# Mutating a nanobody against Orf81

The target is Orf81 from Enterobacterales: MLSLIPHENSQISRSAITPYFNYEKAVALRRMALKAGASLPRYLLAPEITVLLDYLPDLRQRLLFDTLWNTGARINECLVLTPGDFELDGAGPFVTLKTLKQRHRGPGRPENGEALKRIVPLSDPAYVRRLQEYAATMKITRRKPLWPMKSDDTARNWLKAAVQRAERDGVTFTIPITPHTFRHSFAMHLLQNGLPFKVLQAYMGHQDTKSTEIYTRIFALDVGHQYGVRFSMDTLDARALLLP

Starting nanobody, numbered sequentially along the chain: QVQLVESGGGVVQTGDSLMLSCTVSGHTSGIITDGWFRQTPRKQREFVAAISVTGAILIYGNSVKGRFTVSRDNAKNMVYLRMNSLKPEDTAVYFCAVSFEDFKDAREPEEYNYWGQGTQVTVSS

A model of the two together, with the target as the first chain:
Amino acid sequence: MLSLIPHENSQISRSAITPYFNYEKAVALRRMALKAGASLPRYLLAPEITVLLDYLPDLRQRLLFDTLWNTGARINECLVLTPGDFELDGAGPFVTLKTLKQRHRGPGRPENGEALKRIVPLSDPAYVRRLQEYAATMKITRRKPLWPMKSDDTARNWLKAAVQRAERDGVTFTIPITPHTFRHSFAMHLLQNGLPFKVLQAYMGHQDTKSTEIYTRIFALDVGHQYGVRFSMDTLDARALLLP
Amino acid sequence: QVQLVESGGGVVQTGDSLMLSCTVSGHTSGIITDGWFRQTPRKQREFVAAISVTGAILIYGNSVKGRFTVSRDNAKNMVYLRMNSLKPEDTAVYFCAVSFEDFKDAREPEEYNYWGQGTQVTVSS
Repeated sequence: MLSLIPHENSQISRSAITPYFNYEKAVALRRMALKAGASLPRYLLAPEITVLLDYLPDLRQRLLFDTLWNTGARINECLVLTPGDFELDGAGPFVTLKTLKQRHRGPGRPENGEALKRIVPLSDPAYVRRLQEYAATMKITRRKPLWPMKSDDTARNWLKAAVQRAERDGVTFTIPITPHTFRHSFAMHLLQNGLPFKVLQAYMGHQDTKSTEIYTRIFALDVGHQYGVRFSMDTLDARALLLP
Repeated sequence: QVQLVESGGGVVQTGDSLMLSCTVSGHTSGIITDGWFRQTPRKQREFVAAISVTGAILIYGNSVKGRFTVSRDNAKNMVYLRMNSLKPEDTAVYFCAVSFEDFKDAREPEEYNYWGQGTQVTVSS
């Protein structure tokens, strides 16, 4: 009986980010960059992240890395997040990330401790729902950190344990899996989906162009091919267009 | 659309090694997973191994874990299954397959869209 109902698998929602994810294109791009001699960050594609997240055993652990995947945050930026850092109303959810490493202090007192801030949209409604459920279930108030650890060692240990569980299940990752893997994967995912480079630079919190250059080398050929600009024209067609 | 051709099967002795190859051709755009399955006459098709199209994830069935290795050669569009320490229980027809679906269910034969014809592996006592 249920087999006569239209497939609900077509409910795989399109991302708010257009164009749509194309796994084959992402793999081809990675292959071309390696052939051209580019030095690549270690990253996973969206289906591979999905498998990895499934090996994290509880809501708290899973949401931490789900957040790194959806925001591109550095692990230490993520660990200080509170529900108050998220604006989840309506059509435009986002998170505010803070970076405390940007100090240009000469002799004397440190400058004002105000963090550099950046806004990253949260365009995946399923992630927003999981975040809301987590905060409600764990009764986390607006000013309290979403996760209880004080350092990234616990997060690294959770991830190492997840990889070990995967290995016991016969699933092996051929690249190092660290919290930074999620940030690299976020960047690659957005670029592959057509996010402009300057926008990515803003989401990543890169203060200079050099930090984001590694991604540019991967995508130059892909962007050119996506536009498909043709320079050749049939001579008869050209003459027909030019004659009154 | 996609065509898969297995090769490298044959008759070997217990303890031997063998390498199967799968040539993938046609409209390969959108392939997410390359998988290996095997079948004996009286059993359901058994999952052997899978590799993501990037090579970043490898998945092995419990009965072959530690003995078999799956790999890809992207330049040749080929997928390999190296089988070490072969046992009589490994005797089967081996199939390669590709999936355009979610990598999460790579163990399930129903998730694979195209299949090869199969190659026989026979392990003698």

All structures and outcomes here are computed predictions, and none has been verified by measurement.

## 1. K104R

Lys104 lies in CDR3 of the starting design, the first incumbent, which cannot be placed reliably on the target. Do the predictions support taking K104R into affinity maturation?

Result: No; it seems to undermine binding. The variant keeps the positive charge on a larger head group, but its placement is also uncertain, so no contact explains the decline.

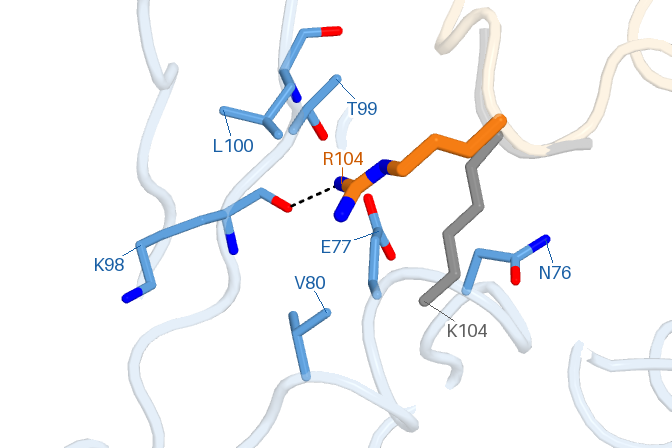
K104R near target Asn76, Glu77 and Lys98, with the old side chain in gray, the new one in orange and target residues in blue. Only one of the repeated predictions is pictured each time, with dashes for its possible hydrogen bonds; the description keeps to bonds found in a majority of the models.

## 2. V53R

Val53 is a small hydrophobic residue in the binder's CDR2, with no assignable partner. Is V53R expected to increase affinity for the target?

Result: No; a decrease is expected. A long, charged side chain here leaves the nanobody without a dependable pose, and the cause of the loss is unclear.

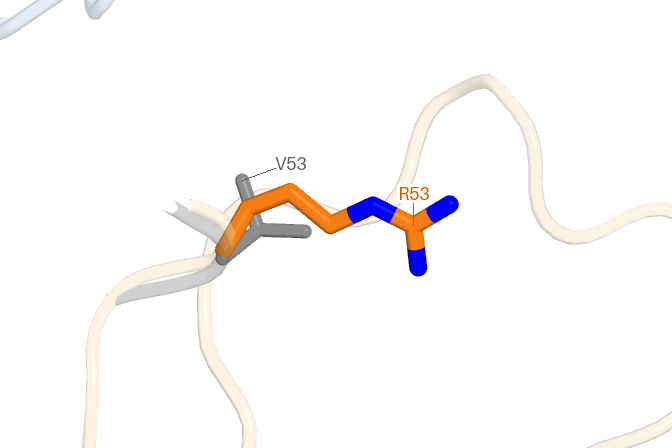
V53R, with no target residue close enough to be drawn.

## 3. T28G and S29G

Thr28 and Ser29 are polar neighbors in CDR1 whose contacts are unknown in the incumbent. Could T28G with S29G strengthen the modelled hold on the target?

Result: No, the pair likely reduces binding. The complex remains poorly defined. Two glycines remove two hydroxyl groups and may loosen the loop, though neither mutation is tested alone.

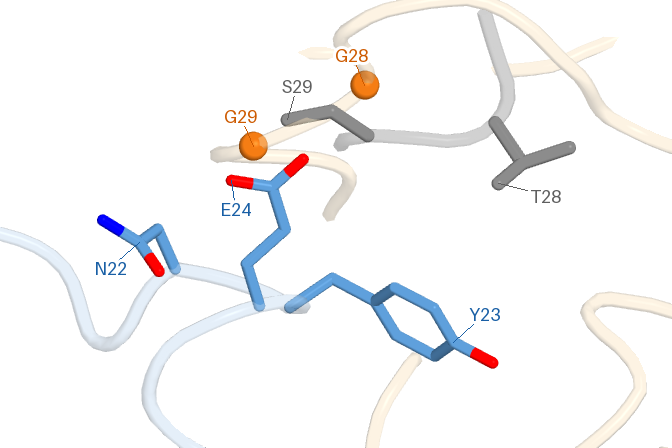
T28G and S29G beside target Asn22, Tyr23 and Glu24.

## 4. F103R and R107Y

These mutations exchange the aromatic and basic characters of CDR3 residues Phe103 and Arg107, neither of which has a defined partner. With F103R and R107Y, is predicted binding increased, decreased or unchanged?

Result: Decreased. No trustworthy interface emerges, so the loss cannot be traced to a contact or to either position.

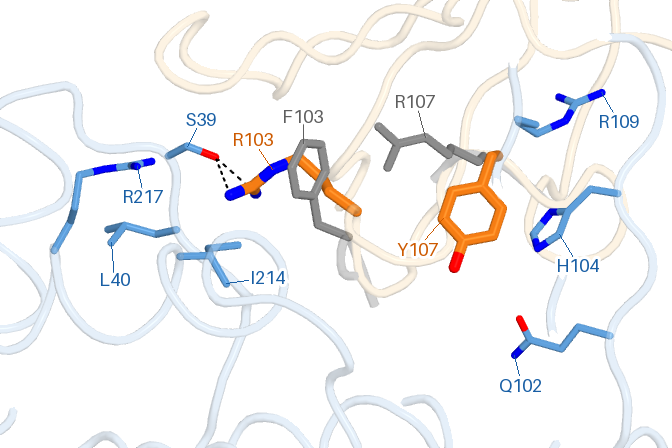
F103R and R107Y, with target residues including Leu40, Gln102, His104 and Arg217.

## 5. S52Y and T54K

Ser52 and Thr54 carry small hydroxyl side chains in CDR2, and their contacts are unresolved. Does combining S52Y with T54K improve computed binding?

Result: No, it is predicted to make binding worse. Both replacements are bulkier, but without a reliable pose, crowding is only a guess.

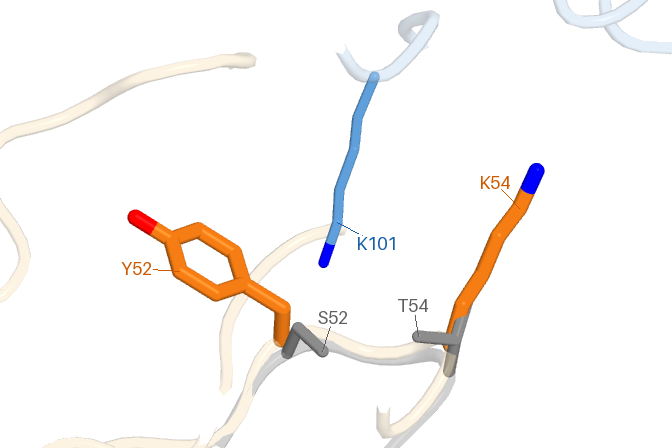
S52Y and T54K, shown with target Lys101.

## 6. L58K and R107K

Leu58 in CDR2 and Arg107 in CDR3, both without established contacts, become lysine. Is L58K with R107K predicted to be harmful or helpful to the complex?

Result: Harmful. The nanobody's position is still uncertain, leaving no structural explanation. The starting design remains the incumbent.

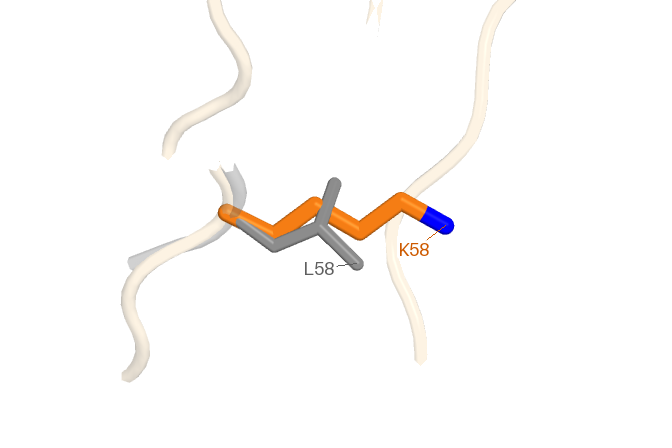
L58K, with no target residue within drawing distance.

## 7. E101R

Glu101 in CDR3 has no known partner, and arginine reverses its charge. On the predictions, should E101R go into affinity maturation?

Result: Yes; it seems to boost binding, and the variant becomes the incumbent. The nanobody now has a defined pose, yet Arg101 makes no consistent contact with the target. The benefit may be indirect, through loop shape or a better charge match to a site containing target Glu48, Asp54 and Asp169. Added positive charge alone seems insufficient, since V53R fares worse.

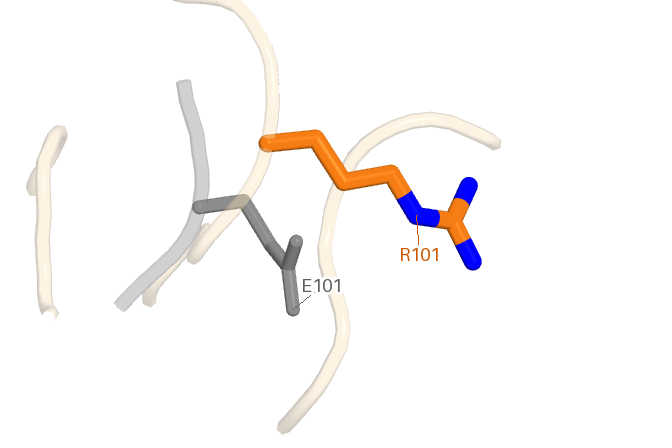
E101R, with no target residue near enough to appear.

## 8. G55F and F103I

In CDR2, the backbone of Gly55 hydrogen-bonds to target Thr174, while Phe103 in CDR3 rests against target Val51. Are G55F and F103I together expected to raise affinity?

Result: No; a large decrease is expected. The variant can no longer be placed with confidence. Glycine allows tight turns, so phenylalanine may distort the backbone that reaches Thr174, although the branched Ile103 could also be responsible.

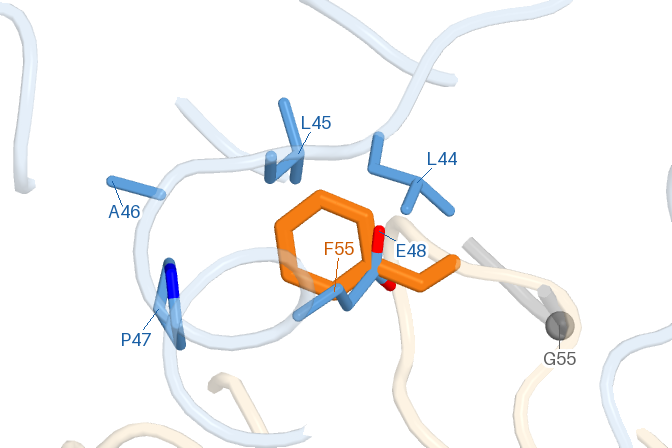
G55F beside the target stretch from Leu44 to Glu48.

## 9. F103L and K104R

In CDR3, Phe103 touches target Val51, and Lys104 lies against target Asp54, forming a salt bridge. Could F103L with K104R tighten the modelled complex?

Result: Yes, the pair likely boosts binding greatly, and both mutations join E101R in the incumbent. Leu103 contacts target Pro47 and Glu48 as well as Val51. Arg104 keeps the interactions with Asp54 and adds packing against target Thr50 and Val51.

Leucine may fit this helical surface better than a rigid ring, while arginine can lie along it and still reach the acid. Neither mutation can take sole credit. K104R alone is unfavorable in the starting design, so its value may depend on the surrounding sequence.

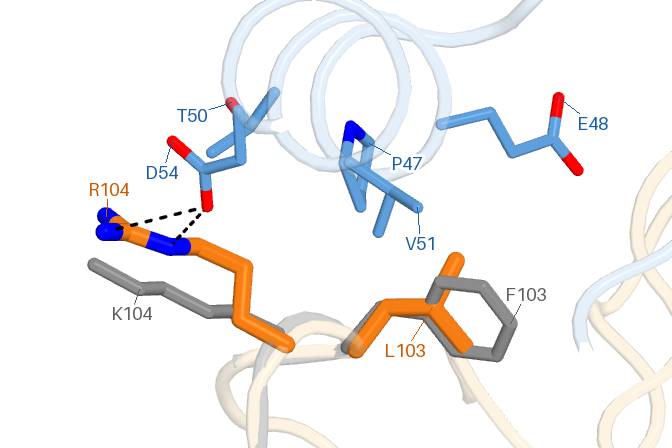
F103L and K104R with target Pro47, Glu48, Thr50, Val51 and Asp54.

## 10. G30N and R107H

Gly30 in CDR1 grazes target Asn22, and Arg107 in CDR3 hydrogen-bonds to the backbone of target Asp169. How would you classify predicted binding after G30N and R107H: increased, decreased or unchanged?

Result: Decreased, by a wide margin. The pose becomes unreliable. Histidine is shorter than arginine and mostly neutral, so it may fail to reach Asp169. Losing glycine's flexibility in CDR1 could matter as well.

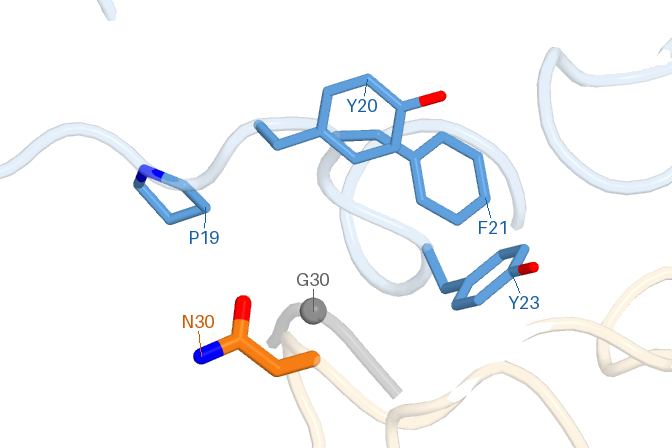
G30N near target Pro19, Tyr20, Phe21 and Tyr23.

## 11. S29H and R104G

Ser29 in CDR1 lightly brushes target Tyr20, Asn22 and Glu24. Arg104 in CDR3 lies across target Thr50, Val51 and Asp54, with a salt bridge to the last. Does S29H with R104G improve modelled binding?

Result: No, predicted binding is much worse, and no dependable pose remains. Glycine can supply neither arginine's packing nor its charge, which is a plausible cause, but a contribution from His29 cannot be excluded.

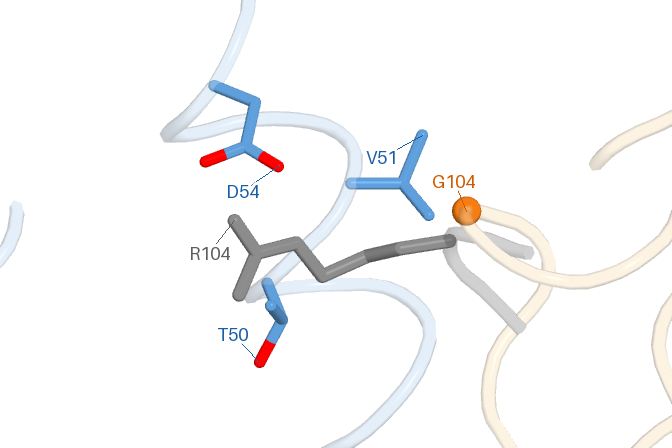
R104G with target Thr50, Val51 and Asp54.

## 12. R104L

The binder's Arg104 offers both a charge for target Asp54 and a long side chain that covers target Thr50 and Val51. Is the hydrophobic replacement R104L expected to harm or help the complex?

Result: It is expected to harm it severely. Leu104 still touches Val51 and Asp54, but the salt bridge and the Thr50 contact disappear. This single mutation suggests that hydrophobic packing cannot substitute for arginine's charge and reach.

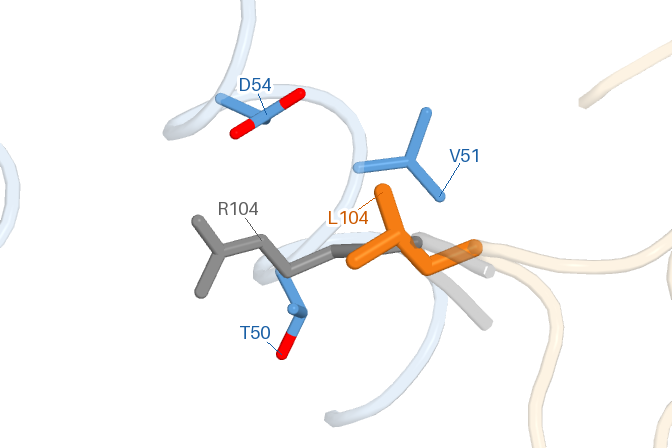
R104L beside target Thr50, Val51 and Asp54.

## 13. R104I

Isoleucine, which branches close to the backbone, now replaces the same Arg104 over target Thr50, Val51 and Asp54. Do the predictions recommend R104I for affinity maturation?

Result: No; it seems to undermine binding badly. Ile104 retains only the Val51 contact. As with leucine, the likely problem is a shorter, uncharged side chain that cannot pair with Asp54.

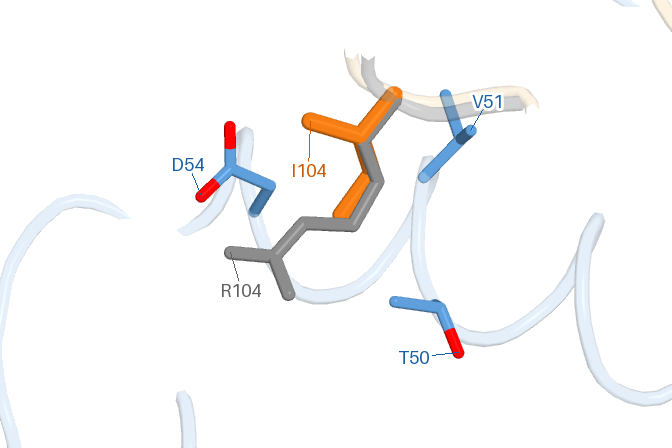
R104I alongside target Thr50, Val51 and Asp54.

## 14. I31F

Ile31 in CDR1 makes only glancing contact with target Tyr23. Is I31F expected to increase affinity?

Result: No; essentially no change is expected, and the incumbent stays. Phe31 also just skims Tyr23, so the ring apparently finds no useful stacking. Elsewhere, the binder's Arg104 loses its packing against target Asp54, with no evident net cost.

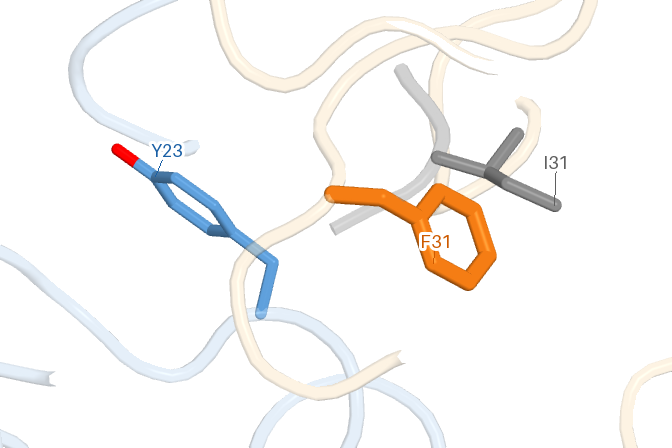
I31F next to target Tyr23.

## 15. L103A

Leu103 in CDR3 nestles against target Pro47, Glu48 and Val51. Could shortening it with L103A boost predicted binding?

Result: No, it likely reduces binding sharply. The variant has no well-supported placement. Alanine's methyl group is probably too small to cover this patch, which points to Leu103 as an anchor.

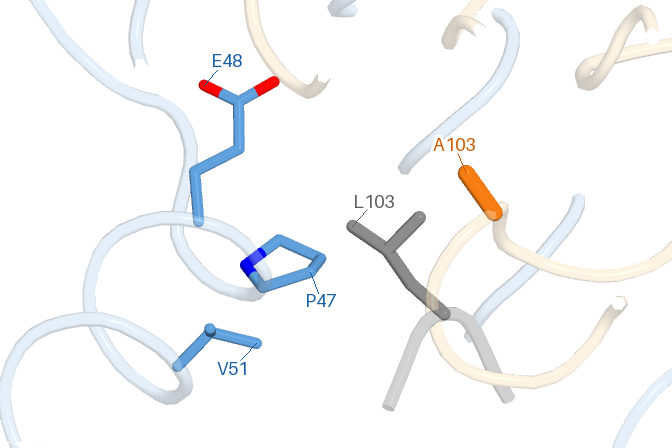
L103A with target Pro47, Glu48 and Val51.

## 16. T54S

The binder's Thr54, in CDR2, contacts target Arg30, Leu45 and Glu48 and hydrogen-bonds to that glutamate. Does T54S leave computed binding increased, decreased or unchanged?

Result: Increased, so T54S is carried into the incumbent. Ser54 keeps the hydrogen bond and the Leu45 contact while giving up packing against Arg30 and Glu48. Reduced packing does not itself explain a gain. Perhaps removing the methyl group relieves crowding or lets the hydroxyl align better.

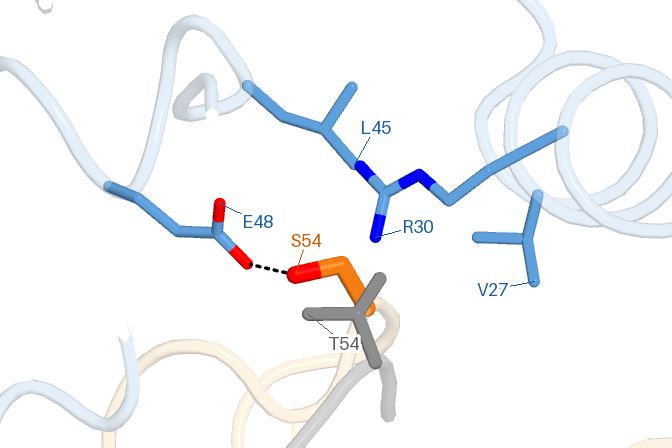
T54S among target Val27, Arg30, Leu45 and Glu48.

## 17. I31L and I57V

In this incumbent, Ile31 in CDR1 has no persistent partner, while Ile57 in CDR2 sits against target Glu48, Val51 and Phe173. Does I31L with I57V improve predicted binding?

Result: No, it is roughly neutral, and neither mutation is kept. Leu31 only brushes target Tyr23, and the shorter Val57 keeps Glu48 and Phe173 but loses Val51. That contact may be dispensable, although the two mutations could also offset each other.

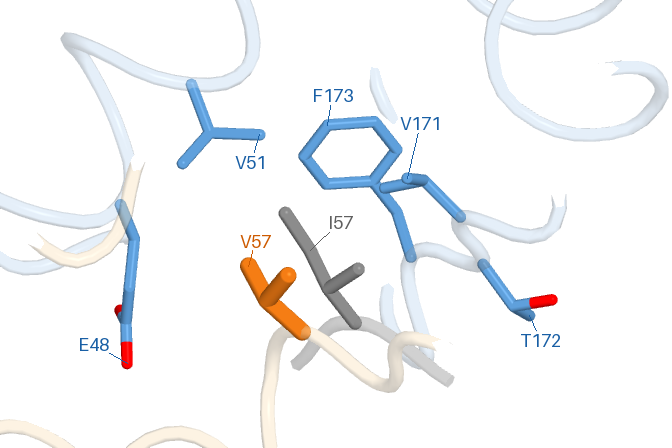
I57V with target Glu48, Val51, Val171, Thr172 and Phe173.

## The resulting design

The best design carries T54S, E101R, F103L and K104R. It is predicted to bind far better than the starting nanobody, and its interface is modelled with confidence.

Final sequence: QVQLVESGGGVVQTGDSLMLSCTVSGHTSGIITDGWFRQTPRKQREFVAAISVSGAILIYGNSVKGRFTVSRDNAKNMVYLRMNSLKPEDTAVYFCAVSFRDLRDAREPEEYNYWGQGTQVTVSS

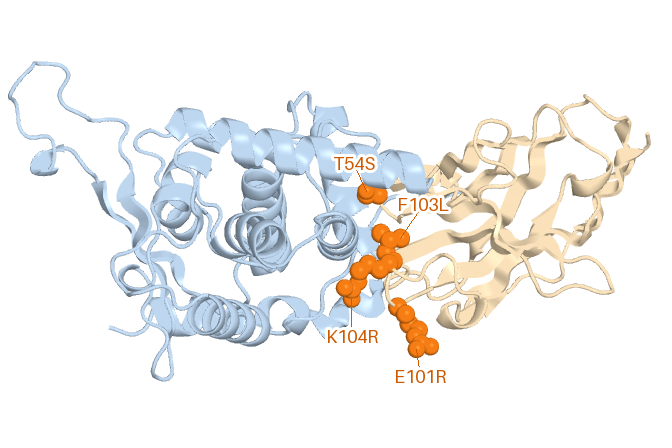
The whole final complex, with the target in pale blue, the binder in pale orange and the side chains that differ from the start as orange spheres.

## What Orf81 wants from a binder

The predictions favor a CDR3 that combines packing with charge along the target helix bearing Pro47 to Asp54. Binder position 103 suits a medium-sized hydrophobic side chain such as leucine, and position 104 suits arginine, which covers target Thr50 and Val51 while pairing with Asp54. The binder's Arg107 adds a salt bridge to target Asp169 and a hydrogen bond to its backbone. At binder position 101, arginine is preferred to glutamate despite having no steady partner.

In CDR2, the predictions favor small hydroxyl side chains, with Ser52 and Ser54 both hydrogen-bonding to target Glu48. The backbones of binder Ala56, Leu58 and framework Tyr60 pair with those of target Thr174, Thr172 and Gly170, respectively. Between them, hydrophobic Ile57 and Ile59 rest on target Phe173 and Val171. In CDR1, Thr28 and the backbone of Ser29 hydrogen-bond to target Glu24, Ile32 meets target Tyr23 and Pro47, and position 31 appears to tolerate other hydrophobic residues.

The clearest things to avoid in the binder are alanine at 103 and uncharged aliphatic side chains at 104. The predictions also disfavor arginine at 53 in the starting design. Bulky residues at 52, 54 or 55 and replacements of Arg107 call for caution, though those warnings rest on paired mutations.